# Fitting a minibinder to an archaeal peroxiredoxin

How can a helical protein grip a surface made largely of loops, where charges of both signs lie among prolines, a tyrosine and exposed backbone? Every polar group it covers gives up water and needs something in return. This is the challenge that a site on an archaeal thioredoxin-dependent peroxiredoxin sets a 79-residue minibinder.

Target: MIREGDSVPKFEVKNQDGEKVVSEKIEDAVIYFYPKADTPGCTKEACSFRDNINRLEDKKLEVYGASTDSVEAQKKFAEKYNLNFDLLADQDGNVAGKFGVLQESGYAERTTFILRNGDIEKVFRKVDPEEHSDEVIRYLRMNRK

Starting binder: NKRINELIEAIIDARGMIVEVEEEGGDTSLYRESLEEKKEELEELLEELEETGELEEVDEDDLKPAKRVIALAEEILNQ

Backbone model:
Amino acid sequence: MIREGDSVPKFEVKNQDGEKVVSEKIEDAVIYFYPKADTPGCTKEACSFRDNINRLEDKKLEVYGASTDSVEAQKKFAEKYNLNFDLLADQDGNVAGKFGVLQESGYAERTTFILRNGDIEKVFRKVDPEEHSDEVIRYLRMNRK
Amino acid sequence: NKRINELIEAIIDARGMIVEVEEEGGDTSLYRESLEEKKEELEELLEELEETGELEEVDEDDLKPAKRVIALAEEILNQ
């Protein structure tokens, strides 16, 4: 089980543009998992992160969304809602499995990891997609880093 | 298609809660009732679309997951 203080698991996966994303190049980031692209809650969560991207960048955090959707499905999702961050197409569930968030159903749990210097600083489990982006921002403001 | 995606998400979420609550030894009855209601609603919606000939108009990216989550719901409700 991945916990606060652990190093980020090693992974390699394609984003919605078919580009390789490797964990060794991710040092400071929000990685949030969602069950399925283009469903109402997942869409609200993605749009909220899109709308708050500048606030996260001010905290030196990149944003990655991840689900077991295909590259094509993630691309359609990103284009439909003008999403401005990487969507990881974890179709075989390998990334979700390494993070301990892959359900028996093959869908990812609603769990978010905040990474600093390649280590997991904070884990948000069972997130409410309608309020989660604000929850992350509030955490970052209270922790000043 | 919008209602289909709402029901897919609701089924995935409810199923996930059943698994988690069972692992903690909790009471799953409300989640199982919710899951059954959403599964039946999705089944009725798909049946209605088939009867009206509109099922072919449903995006395959919605139809395949809809059938999959119905099957997943049936599996856990029979346990």
């Amino acid at each position: 089980m991945i916990r606060e203080g652990d190093s980020v698991p090693k992974f390699e996966v394609k984003n919605q543009d078919g580009e390789k994303v490797v964990s060794e190049k991710i040092e400071d980031a929000v990685i949030y998992f969602y069950p399925k692209a283009d469903t109402p809650g997942c869409t609200k969560e993605a749009c909220s992160f899109r709308d708050n991207i500048n606030r996260l960048e001010d905290k030196k955090l990149e944003v990655y969304g991840a689900s077991t959707d295909s590259v094509e499905a993630q691309k359609k999702f990103a284009e439909k809602y003008n999403l401005n961050f990487d969507l990881l197409a974890d179709q075989d569930g390998n990334v979700a499995g390494k993070f301990g968030v892959l359900q028996e159903s093959g869908y990812a749990e609603r769990t978010t990891f905040i990474l600093r210097n390649g280590d997991i600083e904070k884990v948000f489990r069972k997130v409410d997609p309608e309020e989660h982006s604000d929850e992350v921002i509030r955490y970052l403001r209270m922790n000043r880093k | 298609n919008k209602r289909i995606n709402e029901l897919i998400e609701a089924i995935i979420d409810a199923r996930g809660m059943i698994v988690e609550v069972e692992e903690e030894g909790g009471d799953t009855s409300l989640y199982r009732e919710s899951l059954e209601e959403k599964k039946e609603e999705l089944e009725e919606l798909l049946e209605e679309l088939e009867e009206t000939g509109e099922l072919e108009e449903v995006d395959e990216d919605d139809l395949k997951p809809a059938k999959r989550v119905i099957a997943l719901a049936e599996e856990i409700l029979n346990q």

All structures here are predictions, and effects on binding are computed from their interfaces, not measured. Each variant is built on and compared with the current lead, initially the starting binder. Residues belong to the binder unless marked as the target's.

## Helix 1 and its neighbours on helix 3

Problem 1. Asp13, on helix 1, forms a salt bridge with target Arg110. What does Asp13 to Trp do?

Solution. Predicted affinity falls sharply, and no reliable binding pose emerges. Losing the charge pair, adding a bulky ring, or both may be responsible.

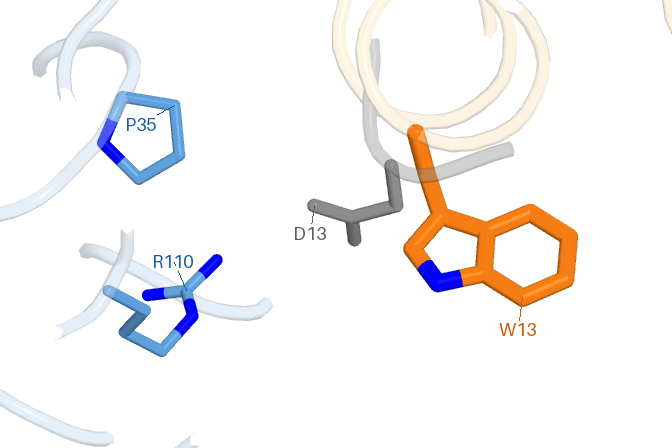
Asp13 to Trp near target Pro35 and Arg110, with the old side chain gray, the new one orange and target residues blue. Each close-up shows one of several predicted models, with close polar atoms joined by dashes; the text counts only contacts that most of the models share.

Problem 2. Ile12 rests against target Pro35 and Tyr107, and Val69, on helix 3, meets the same tyrosine. How do Ile12 to Thr and Val69 to Thr fare together?

Solution. The variant scores far below the current lead and cannot be placed with confidence. Hydroxyl groups probably suit this nonpolar patch poorly.

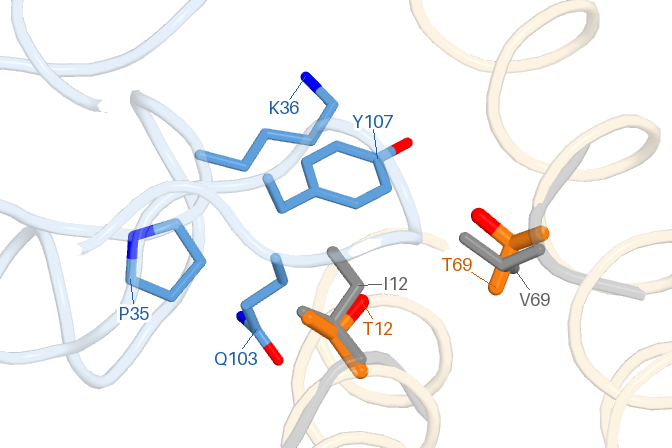
Ile12 to Thr and Val69 to Thr, overlaid on the earlier pose, near target Pro35 and Tyr107.

Problem 3. Glu6, on helix 1, lies against target Pro40. What follows from Glu6 to Leu?

Solution. The replacement is predicted to be harmless, but brings no clear gain and is not kept. Leucine also touches the proline, suggesting that this contact needs no charge.

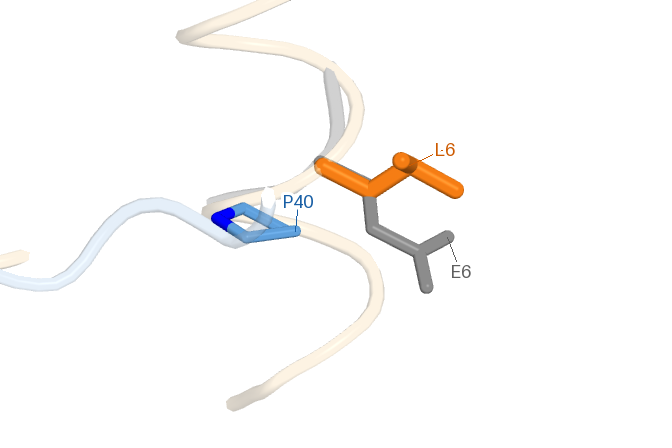
Glu6 to Leu beside target Pro40.

Problem 4. Ile8 grazes target Lys36, Ile12 covers target Pro35 and Tyr107, Glu24 pairs with target Lys126, and Leu72 touches target Ser105. What comes of Ile8 to Leu, Ile12 to Met, Glu24 to Ala and Leu72 to Phe?

Solution. The combination comes out far behind in the prediction, with no dependable pose. Reshaping three hydrophobic side chains may spoil the fit, but no single replacement can be blamed.

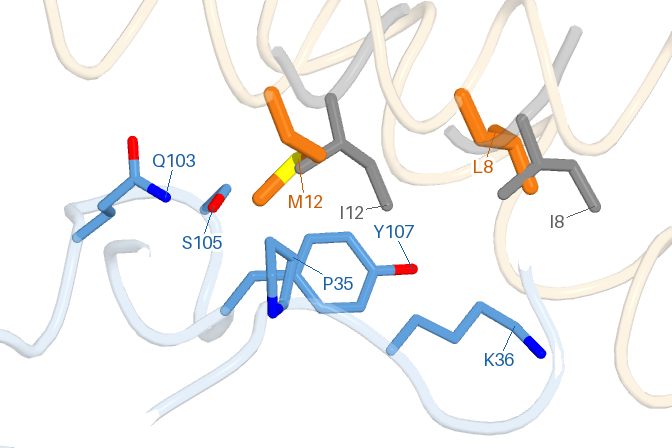
Ile12 to Met and Ile8 to Leu near target Pro35, Lys36 and Tyr107.

Problem 5. Pro65, on helix 3, leans on target Lys36, while Ile18, on helix 1, has no consistent target contact. What do Ile18 to Val and Pro65 to Asp do?

Solution. Predicted affinity rises, and this variant becomes the current lead. Asp65 keeps the packing and adds a salt bridge to target Lys36 and a hydrogen bond to target Tyr107, despite lying near target Asp69. Elsewhere, Asp62 pairs with target Lys36, Asp59 pairs with target Lys76, and Asn5 bonds to the backbone of target Asp38, while Glu24 loses its bridge. Val18 stays off the interface, so Asp65 is the likelier cause, though it is not tested alone.

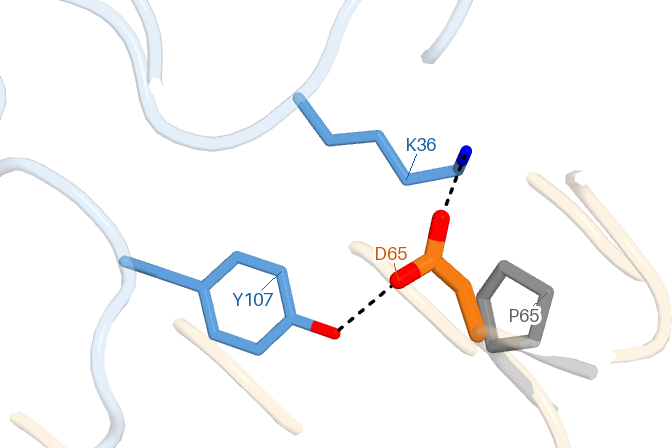
Pro65 to Asp beside target Lys36 and Tyr107.

## Along the face of helix 1

Problem 6. Asn5 and Arg68 hydrogen-bond to the target backbone at Asp38 and Ser105, respectively. Glu6 touches target Pro40, and Glu20 pairs with target Lys126. How do Asn5 to Arg, Glu6 to Lys, Glu20 to Asn and Arg68 to Met fare?

Solution. Together they are predicted to be very harmful, leaving the pose uncertain. Lost polar bonds and extra positive charge near a site with several basic residues are both plausible causes.

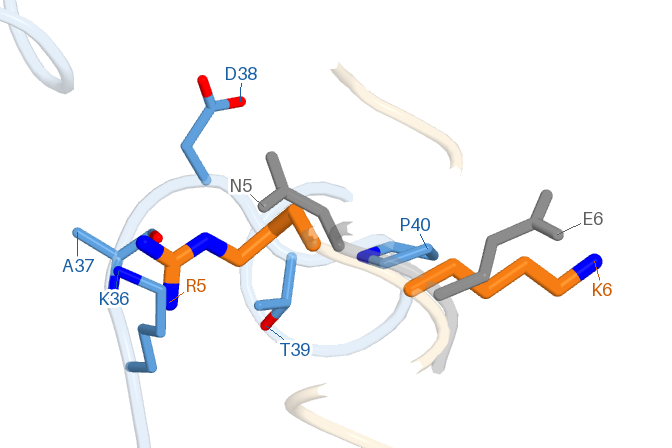
Asn5 to Arg and Glu6 to Lys, overlaid on the earlier pose, near target Asp38, Thr39 and Pro40.

Problem 7. Glu9 hydrogen-bonds to target Thr39 and the backbone of target Gly41 and Cys42, and forms a salt bridge with target Arg110. What happens with Glu9 to Trp?

Solution. Predicted affinity falls steeply, and the binder finds no convincing position. An indole presumably cannot replace a carboxylate that both accepts hydrogen bonds and balances an arginine.

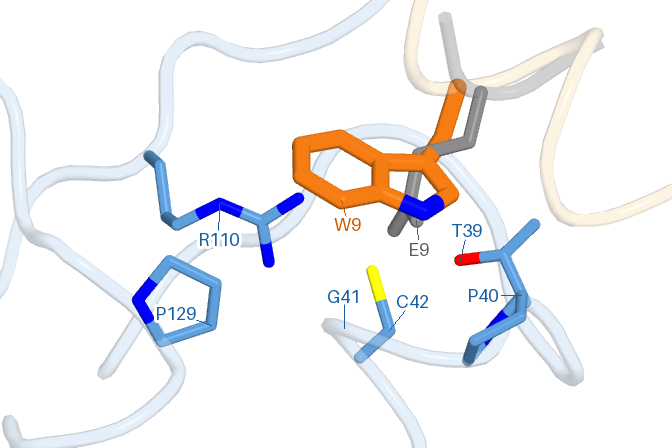
Glu9 to Trp among target Thr39, Gly41, Cys42 and Arg110.

Problem 8. In the current lead, Arg15 pairs with target Glu104 and touches target Ser105. What does Arg15 to His do?

Solution. The variant scores above the current lead and takes its place. His15 keeps the serine contact without the salt bridge, while Val19 now packs against target Glu104 and Asp65 against target Tyr107. The shorter side chain may let these residues settle closer.

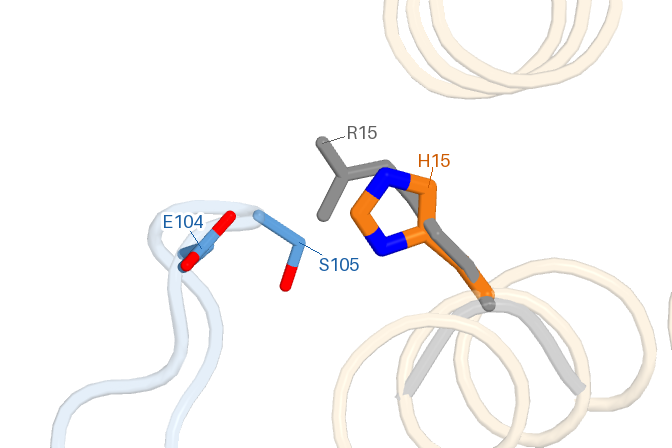
Arg15 to His beside target Glu104 and Ser105.

Problem 9. Lys2 and Ile4 on helix 1, Glu51 on helix 2 and Glu56 in a loop all lack stable target contacts. What follows from Lys2 to Tyr, Ile4 to Val, Glu51 to Lys and Glu56 to Lys?

Solution. The set comes out ahead in the prediction, and all four are carried forward. Only Tyr2 reaches the target, at Pro40. Aromatic rings pack well against proline, which may explain the gain, although the other replacements could contribute.

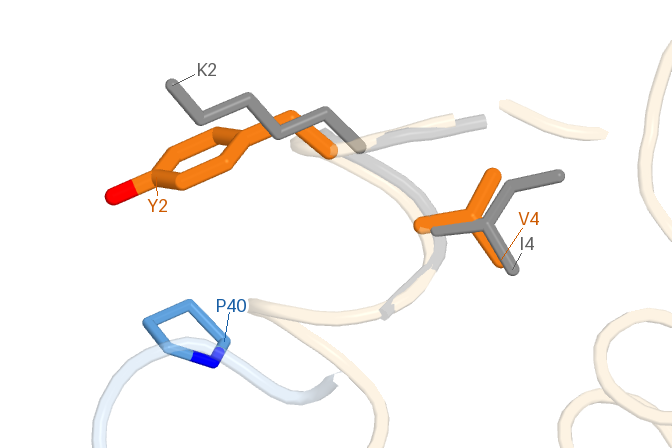
Lys2 to Tyr and Ile4 to Val, shown with target Pro40.

## The acidic start of helix 3 and the polar contacts of helix 1

Problem 10. Asp62 bridges to target Lys36 and also lies near the negative charge of target Asp38. How does Asp62 to Ser fare?

Solution. It scores far below the current lead. Ser62 makes no lasting contact, and packing is lost between Ile8 and target Lys36 and between Asp65 and target Tyr107. The salt bridge apparently steadies this region and outweighs the repulsion.

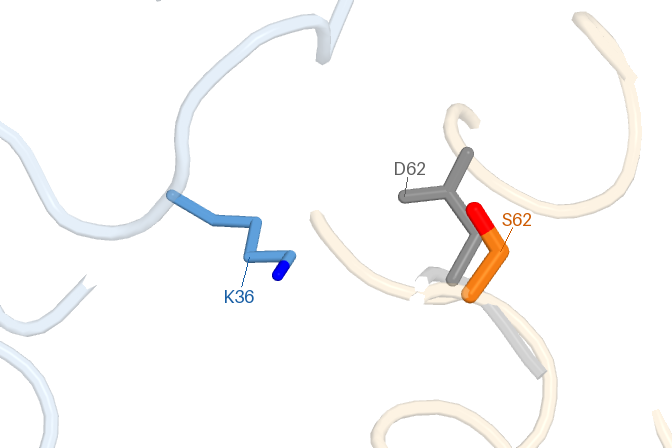
Asp62 to Ser beside target Lys36.

Problem 11. Glu9 holds its network around target Thr39 and Arg110, while Asp61 only brushes the target near Ala73 and Lys76. What do Glu9 to Thr and Asp61 to Phe do?

Solution. Predicted affinity falls a long way. Phe61 gains packing against target Glu72, Ala73 and Lys76, but Thr9 merely touches target Thr39, and Asp13 also loses target Arg110. As with tryptophan at position 9, the missing carboxylate is the likely cause.

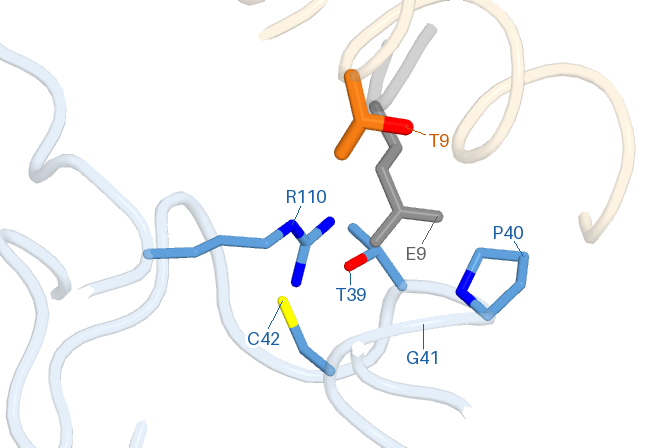
Glu9 to Thr among target Thr39, Gly41, Cys42 and Arg110.

Problem 12. Asn5 bonds to the backbone of target Asp38, Glu23 sits near target Glu104, Asp59 pairs with target Lys76, and Asp61 skims the surface. What comes of Asn5 to Ile, Glu23 to Gln, Asp59 to Glu and Asp61 to Thr?

Solution. This variant comes out far behind in the prediction. Gln23 trades repulsion for a hydrogen bond to target Glu104, but Ile5 hardly reaches the target, and Glu59 and Thr61 stay clear. The lost backbone bond and salt bridge probably outweigh that gain.

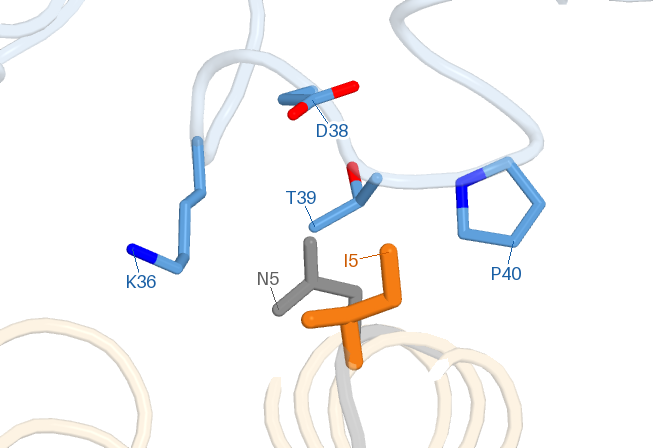
Asn5 to Ile near target Asp38, Thr39 and Pro40.

## The rim and the central patch

Problem 13. Tyr2 covers target Pro40, Asn5 engages target Asp38 and Thr39, Gly16 grazes target Gln103, and Val19 meets target Glu104. How do Tyr2 to Ser, Asn5 to Ala, Gly16 to Asn and Val19 to Ile fare?

Solution. They are predicted to be harmful. Asn16 gains packing against target Gln103, and Ala5 and Ile19 keep theirs, but the proline contact at position 2 and the backbone bond at position 5 disappear. Those losses may explain the decline.

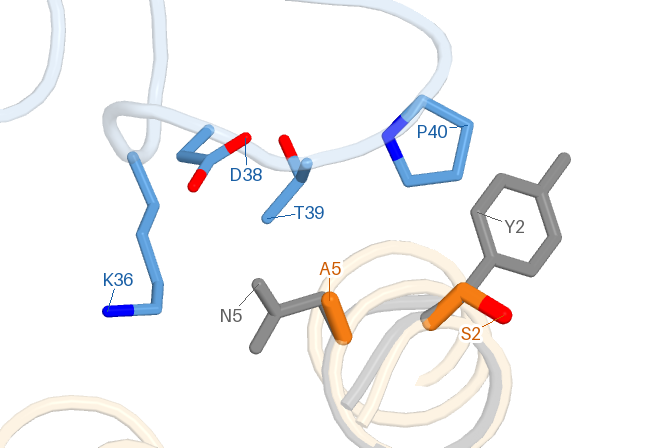
Asn5 to Ala and Tyr2 to Ser near target Asp38, Thr39 and Pro40.

Problem 14. Ile12 sits on target Pro35 and Tyr107, and Asp65 links target Lys36 and Tyr107. What follows from Ile12 to His and Asp65 to Ser?

Solution. Predicted affinity falls heavily, and no trustworthy pose remains. A polar ring in the nonpolar patch and a missing charge beside the lysine could each contribute.

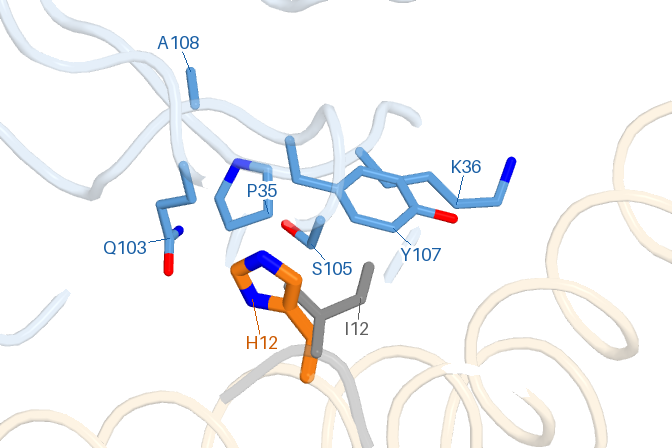
Ile12 to His near target Pro35, Lys36 and Tyr107.

Problem 15. Ile12 again starts against target Pro35 and Tyr107, and Leu72, on helix 3, against target Ser105. What do Ile12 to Val and Leu72 to Lys do?

Solution. The pair scores below the current lead. Both positions keep their partners, but Arg68 loses its bond to the backbone of target Ser105, perhaps reflecting a looser fit.

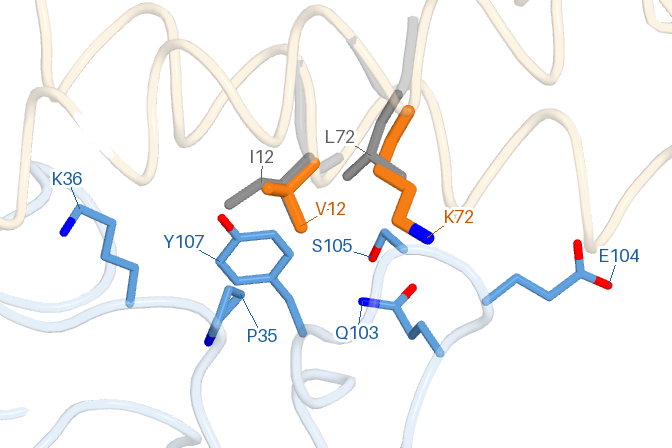
Ile12 to Val and Leu72 to Lys near target Pro35, Ser105 and Tyr107.

Problem 16. Val21, on helix 1, has no regular partner on the target. What does Val21 to Ala do?

Solution. Predicted affinity is essentially unchanged, and the current lead stays. Ala21 also lies off the interface, which probably explains the tolerance.

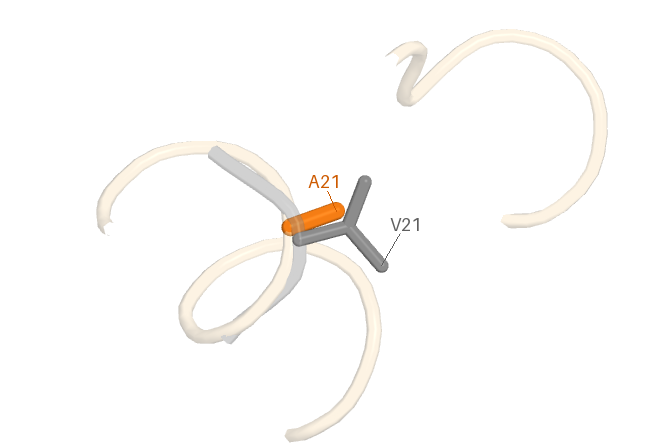
Val21 to Ala, with no target residue close enough to draw.

## The whole interface

The best design is the variant from Problem 9, which scores far above the start in the prediction. It carries Lys2 to Tyr, Ile4 to Val, Arg15 to His, Ile18 to Val, Glu51 to Lys, Glu56 to Lys and Pro65 to Asp.

Final binder: NYRVNELIEAIIDAHGMVVEVEEEGGDTSLYRESLEEKKEELEELLEELEKTGELKEVDEDDLKDAKRVIALAEEILNQ

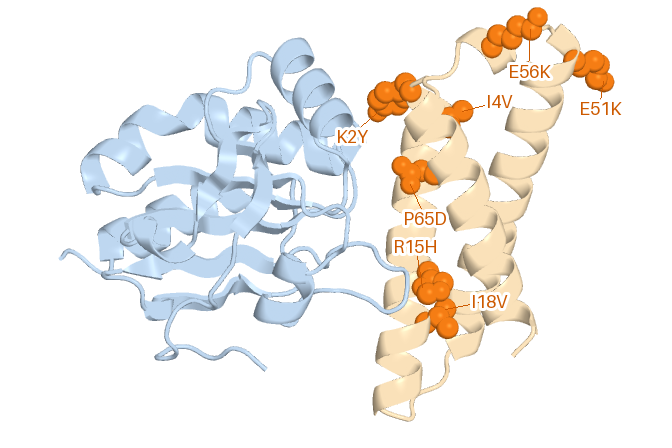
The final complex, with the target pale blue, the binder pale orange and side chains that differ from the start as orange spheres.

The predictions favor well-placed carboxylates: Glu9 at target Thr39, Gly41, Cys42 and Arg110, Asp13 at the same arginine, and Asp62 at target Lys36. They also prefer histidine to arginine at position 15. Single replacements support each of these choices.

With less certainty, combined replacements favor Asp65 between target Lys36 and Tyr107, Asp59 at target Lys76, a backbone hydrogen bond from Asn5, and Tyr2 against target Pro40. They also favor nonpolar Ile12, Val69 and Leu72 over target Pro35, Tyr107 and Ser105.

Positions 6 and 21 tolerate the single replacements tried. The changes to avoid are tryptophan at 9 or 13, polar side chains at 12, and any new contact at the rim that comes with the loss of a central carboxylate.